Client: The site on this DUF2787 domain-containing protein mixes greasy aromatic side chains with charged ones. How does a helical minibinder cover the first kind while satisfying the second?

The target is: MKRELLVHGKDLALPKSLHRHLEVVLDSFSLRADINRLSVNFRDISYYHRREGLHPVEMRFERDEDNRHIWKLVFIASFSYPDEHSPNVAPELYFNFKRGWFYQPDIQGCELARPQVIDLFTSWALAFCRQLRNQHFDDISANEIRT

The starting binder is: SSQEFADYFSDLLDSEGGGGGQEEIKEELKEMAFHSPFLRSLVRSIRDRIEEAINSGTLSPRKRRKFEKAYDILAEALEEAEEEAEEEEEEEQ

Folding the sequences together gives this model.
């Protein structure tokens, strides 16, 4: 059965392109029937080795309680190296659709529906979709999460 | 600002209502912290941002208590995630 994506939140919709791409990504995984939560990681391996390329992205999905073919987007997190000396990536953007909040370490968080946050997310999402279409992420993987 | 975020995050916890909503959010944060080091650092970053707001020096007593409650939820989620990781390692032996 084809997997369907829904997004939480009454005031924010995914750009149509992002919605369709994420449904394709979700359909590409073999998932256990008893798993209700999933993280999908989008990586460009060269970013970790050379600090060049695409920032890693993690998306969290959870299965709808009533319709087992429906998955709901919980959050999108983007990561980057904070400076040239940091040994590990750290969070740079966090969009929580389930709880309706946004966080960014350098500026601060706020409600997801704030116009400036919507503009940021829309710009980010369009760039991300371009990267997916052009197959710039070389490692897209799912991690099933036990409840 | 740290105070603006702390205020919003604290209100999110309060608006989710009684203990049930707050407990659900704590469990979500705990799971994030347990799942990966990178998501753990996100939860830690949020906690630290709230701590900065608490230490900013010009809070009403009501707002200070509200921020401290939010800090405690995050700190507890982080502590519980670490305890569960230790328990899992012991069970594998």

Consultant: We can take it swap by swap. Every structure and outcome here comes from prediction, with no binding measured.

Client: Will the target be bound less tightly after changing leucine 39 to phenylalanine, in helix 3?

Consultant: Yes, less tightly, by prediction. Leu39 rests against the target's Glu58 and Phe75, and the variant has no reliable pose. The ring may be too bulky there.

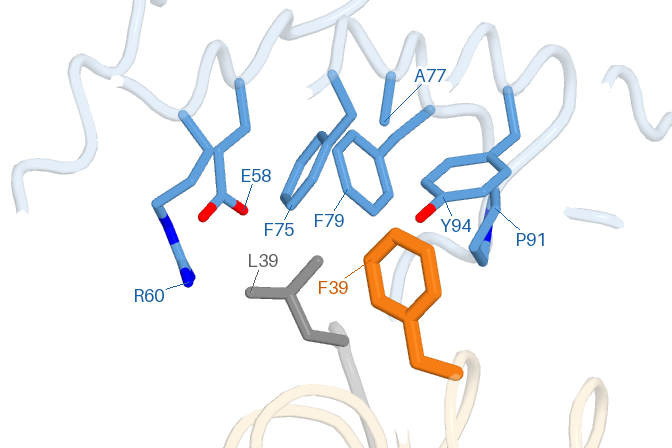
Leucine 39 to phenylalanine near Glu58 and Phe75, with the old side chain gray, the new one orange and target residues blue. Here and below, any dashes link polar atoms that lie close in one sampled model; the text goes by what most predictions agree on, which may be fewer bonds.

Client: Is serine 1 to tyrosine, at the N-terminus, an upgrade over the running best?

Consultant: No, a predicted downgrade. Ser1 hydrogen-bonds to the target's Gln108 through its backbone, which tyrosine could also do, so that contact doesn't explain why the pose becomes uncertain.

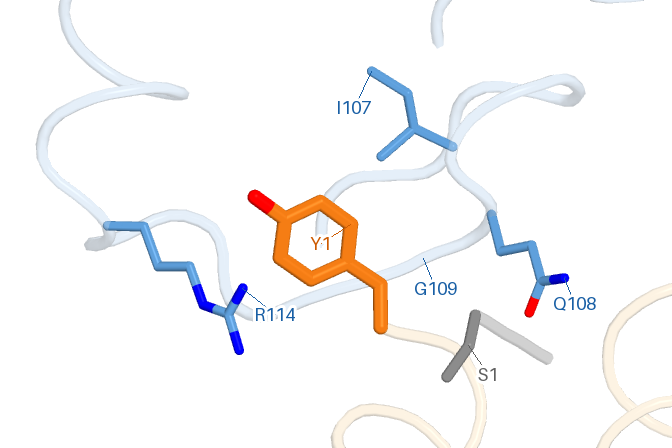
Serine 1 to tyrosine near the target's Gln108.

Client: Would I regret ordering phenylalanine 5 to histidine, in helix 1?

Consultant: Probably; predicted binding gets worse. Phe5 lies against the target's Trp101, Tyr103, Gln108 and Gly109. Histidine's smaller, polar ring may cover them poorly, and no dependable pose emerges.

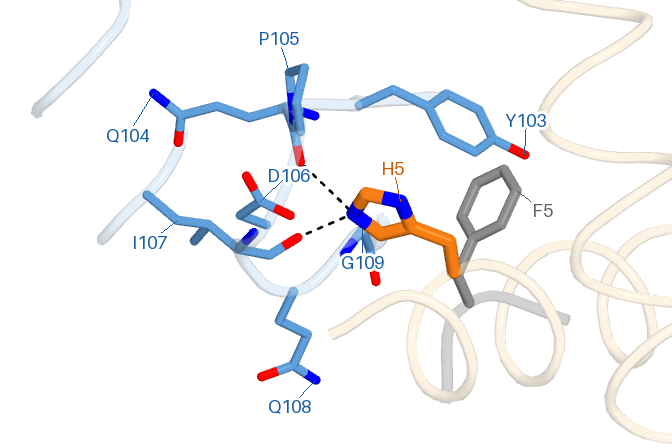
Phenylalanine 5 to histidine near the target's Tyr103 and Gln108.

Client: If I drop isoleucine 25 to valine, in helix 2, do I miss a better binder?

Consultant: No, drop it; modelled binding declines. Ile25 leans on the target's Arg99. Shorter valine may not reach, though its placement is uncertain.

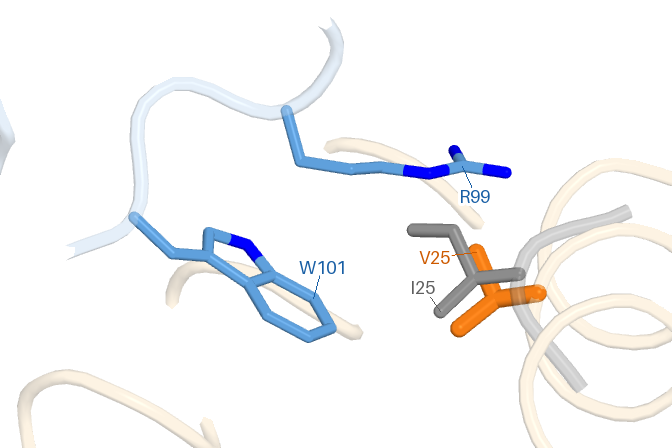
Isoleucine 25 to valine near the target's Arg99 and Trp101.

Client: Will leucine 42 to isoleucine, in helix 3, engage the target more strongly?

Consultant: No, less strongly, in the prediction. Leu42 nestles among the target's Pro91, Tyr94 and Tyr103. Isoleucine branches nearer the backbone and yields no trustworthy pose, suggesting that shape matters as well as greasiness.

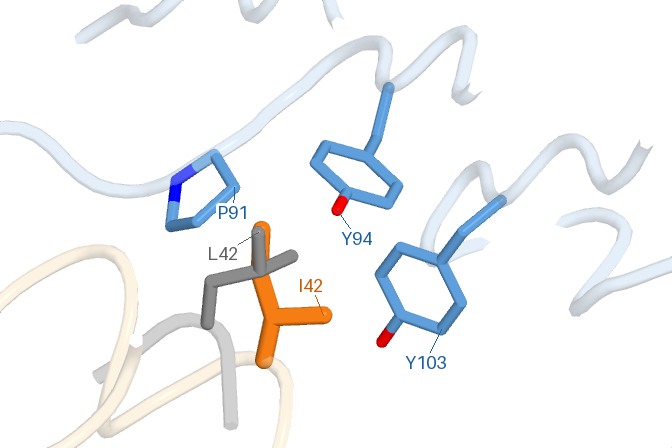
Leucine 42 to isoleucine among the target's Pro91, Tyr94 and Tyr103.

Client: Rate arginine 49 to asparagine, also in helix 3: helps, hurts, or neutral?

Consultant: Neutral, as computed. Arg49 touches the target's Tyr103 and Pro105 and hydrogen-bonds to Pro105's backbone. Asparagine bonds to Tyr103 and Gln108 instead, apparently an even trade. We keep arginine.

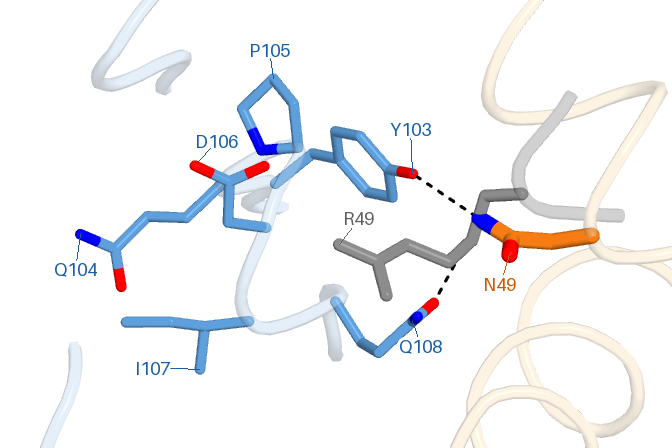
Arginine 49 to asparagine near the target's Tyr103, Pro105 and Gln108.

Client: Will binding be looser after serine 45 to histidine, in the same helix?

Consultant: No, it's predicted to be tighter. Ser45 touches and hydrogen-bonds to the target's Tyr103. Histidine remains bonded to it and also reaches Pro105, so the ring probably covers more surface while staying polar. This becomes the running best.

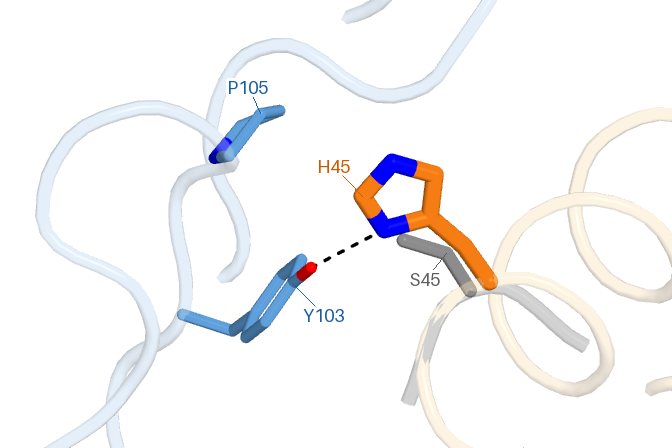
Serine 45 to histidine near the target's Tyr103 and Pro105.

Client: Is glutamate 31 to serine, in helix 2, an upgrade?

Consultant: No, a sideways move in the model. Glu31 forms salt bridges with the target's Arg37 and Arg60 and touches Ile145. Serine hydrogen-bonds to both arginines, which seems to suffice. Glutamate stays.

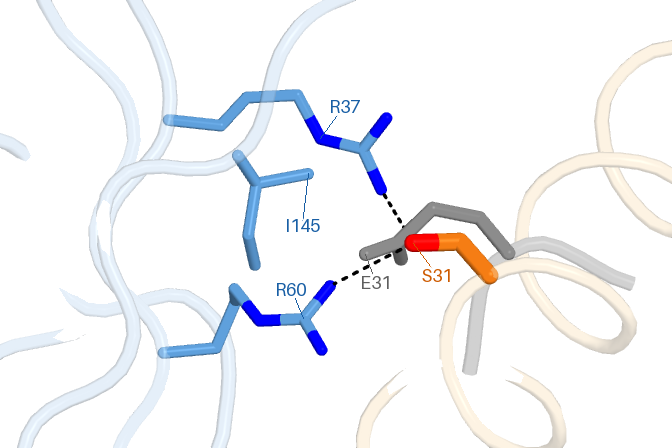
Glutamate 31 to serine near the target's Arg37 and Arg60.

Client: Is tyrosine 8 to phenylalanine, in helix 1, an order I'd regret?

Consultant: No, it improves predicted binding. Tyr8 contacts the target's Trp101, Cys110 and Glu111, hydrogen-bonding to the backbone of the latter two. Phenylalanine keeps the packing without those bonds, so the hydroxyl seems dispensable. We carry it forward.

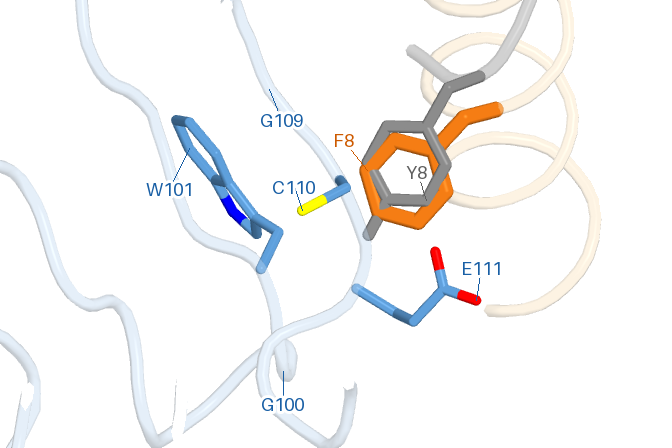
Tyrosine 8 to phenylalanine near the target's Trp101, Cys110 and Glu111.

Client: I'm tempted to drop glutamate 24 to aspartate, in helix 2. Would I miss a better binder?

Consultant: No, it's expected to bind about the same. Glu24 pairs with the target's Arg99, which shorter aspartate only grazes. The binder's Glu16 and Glu28 may already satisfy that charge. We keep glutamate.

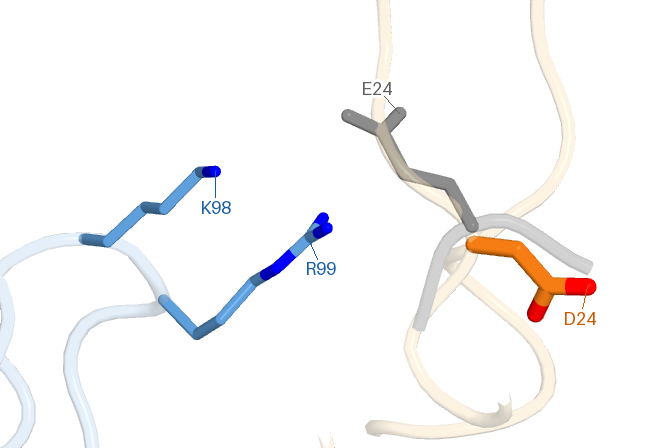
Glutamate 24 to aspartate near the target's Lys98 and Arg99.

Client: Will phenylalanine 9 to valine, in helix 1, strengthen the grip?

Consultant: No, predicted binding is far weaker. Phe9 sits against the target's Trp101. Valine probably leaves much of that broad ring uncovered, and the model cannot place the binder with confidence.

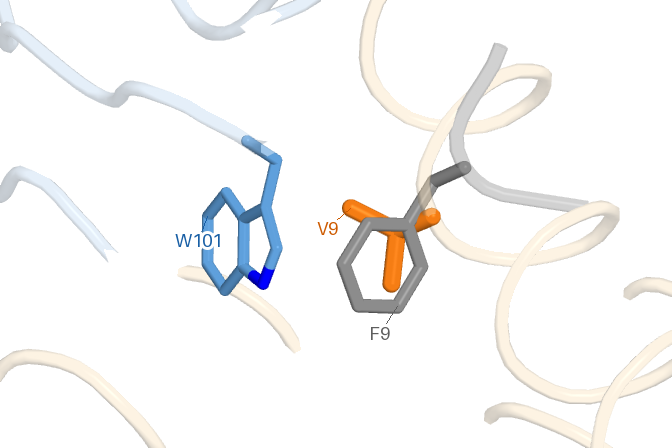
Phenylalanine 9 to valine beside the target's Trp101.

Client: Rate phenylalanine 5 to histidine again, now on the running best.

Consultant: It hurts predicted binding badly. Here Phe5 meets the target's Tyr103, Gln108 and Gly109, and histidine again leaves the pose in doubt. The intervening swaps don't make the polar ring acceptable.

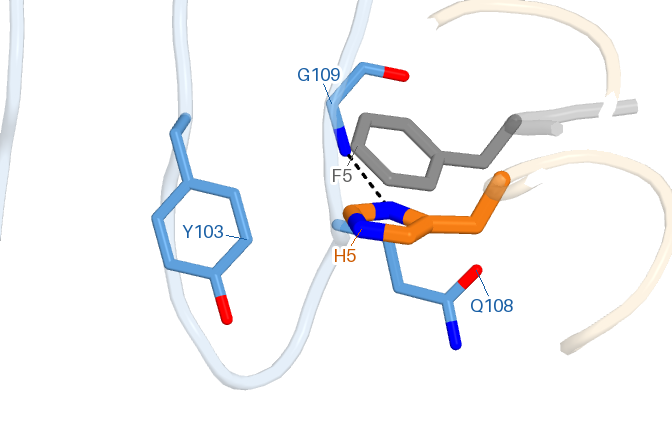
Phenylalanine 5 to histidine near the target's Tyr103, Gln108 and Gly109.

Client: Will the target be bound less tightly after phenylalanine 8 to alanine?

Consultant: No, far more tightly, by prediction. Phe8 covers the target's Trp101, Cys110 and Glu111, whereas alanine just brushes Gln108 and Cys110. But the binder's Phe9 and Leu12 now reach Cys110, and its Glu4 reaches Gln108, although some contacts elsewhere lapse. Shedding bulk may let helix 1 settle closer. This is the new running best.

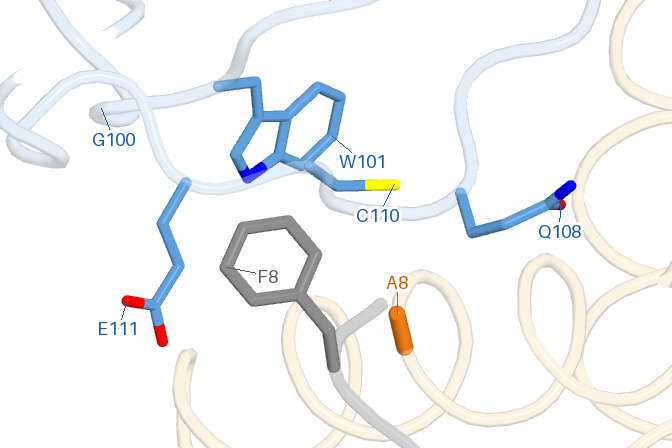
Phenylalanine 8 to alanine near the target's Trp101, Gln108 and Cys110.

Client: Is leucine 12 to phenylalanine, along that helix, an upgrade?

Consultant: No, a computed downgrade. Leu12 touches the target's Trp101 and Cys110; phenylalanine trades Cys110 for Arg99. The binder's Phe9 also loses Cys110 and its Phe5 loses Tyr103, as though the ring shifts the helix.

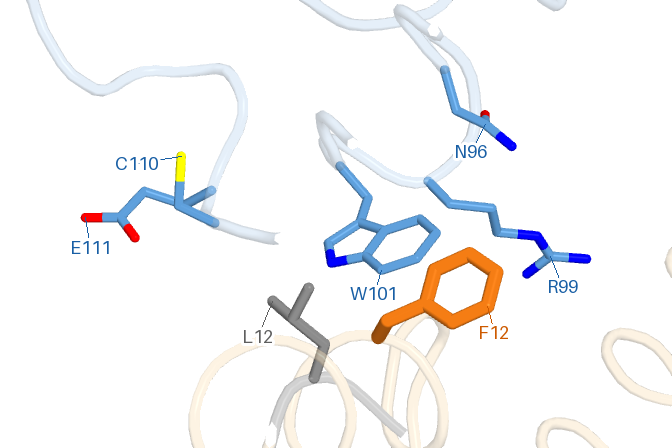
Leucine 12 to phenylalanine near the target's Arg99, Trp101 and Cys110.

Client: Would I regret ordering phenylalanine 5 to leucine?

Consultant: Probably; modelled binding gets much worse. Phe5 now contacts the target's Tyr103, Gln108 and Cys110. Leucine exchanges Cys110 for Trp101, and the binder's Phe9 and Leu12 lose Cys110 too. Together with histidine, this suggests a need for a large nonpolar ring.

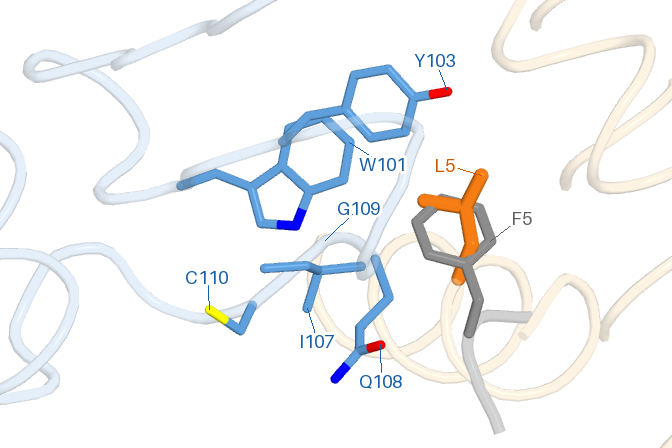
Phenylalanine 5 to leucine near the target's Trp101, Tyr103 and Cys110.

Client: Would dropping phenylalanine 38 to glycine, in helix 3, mean missing a better binder?

Consultant: No, drop it; predicted binding declines. Phe38 spans the target's Tyr48, Pro56, Phe79 and Val89, while glycine scarcely meets Phe79. It offers no side chain and may also loosen the helix.

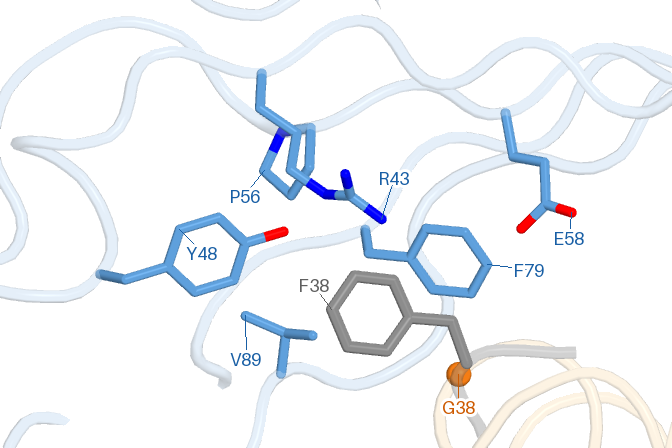
Phenylalanine 38 to glycine near the target's Tyr48, Pro56, Phe79 and Val89.

Client: Will phenylalanine 38 to leucine engage the target more strongly?

Consultant: Yes, more strongly, in the model. Of the ring's target partners, leucine retains only Phe79, so the contacts don't explain the gain. Unlike glycine, it offers a greasy side chain and favors a helix, and it may fit more easily than phenylalanine. We carry it forward.

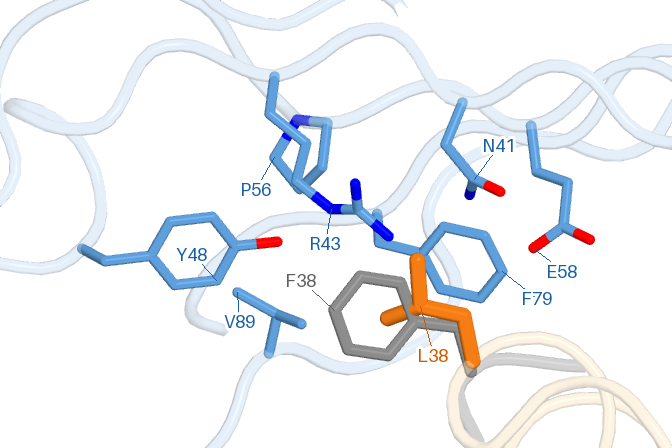
Phenylalanine 38 to leucine near the target's Phe79 and Val89.

Client: Rate glutamate 16 to isoleucine, in helix 1.

Consultant: It hurts, as predicted binding goes. Glu16 forms a salt bridge with the target's Arg99. Isoleucine still touches that arginine but cannot offset its charge, which likely explains the loss.

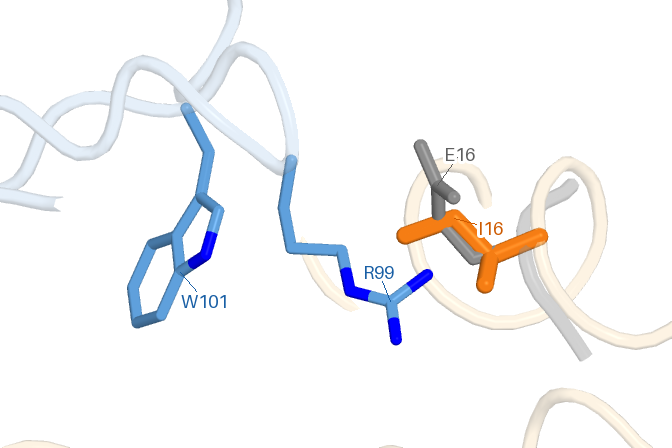
Glutamate 16 to isoleucine near the target's Arg99.

Client: Which design comes out best overall?

Consultant: The one combining serine 45 to histidine, tyrosine 8 to alanine by way of phenylalanine, and phenylalanine 38 to leucine. It's predicted to bind far better than the start, with a confidently modelled interface.

Its sequence is: SSQEFADAFSDLLDSEGGGGGQEEIKEELKEMAFHSPLLRSLVRHIRDRIEEAINSGTLSPRKRRKFEKAYDILAEALEEAEEEAEEEEEEEQ

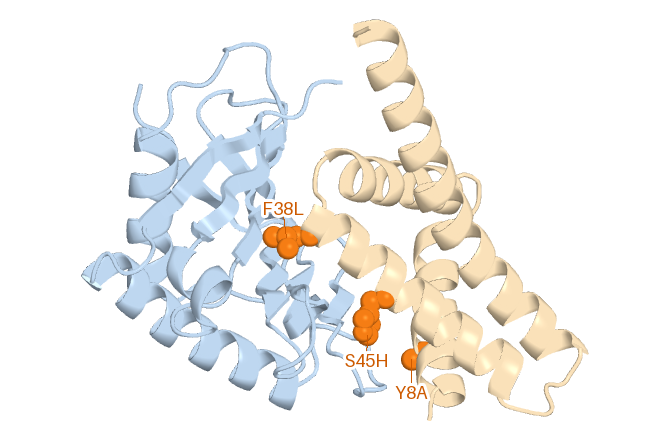
The final complex, with the target pale blue, the binder pale orange and side chains differing from the start as orange spheres.

Client: So what does this target want from a binder?

Consultant: The predictions favor closely fitted nonpolar cover for the target's Trp101, Tyr103 and Cys110, from the binder's Phe5, Phe9 and Leu12, with small alanine at position 8. Along helix 3, they favor leucines at 38, 39 and 42 against the target's Phe79, Phe75 and Tyr94, and histidine at 45 bonding to its Tyr103. Its Arg99 suits an acid at binder position 16 and isoleucine at 25. Positions 24, 31 and 49 tolerate the shorter polar residues tried.

They disfavor shrinking the binder's Phe5, Phe9 or Ile25, putting rings at 1, 8, 12 or 39, and using isoleucine at 42 or glycine at 38. Fit appears to matter more than the sheer amount of contact.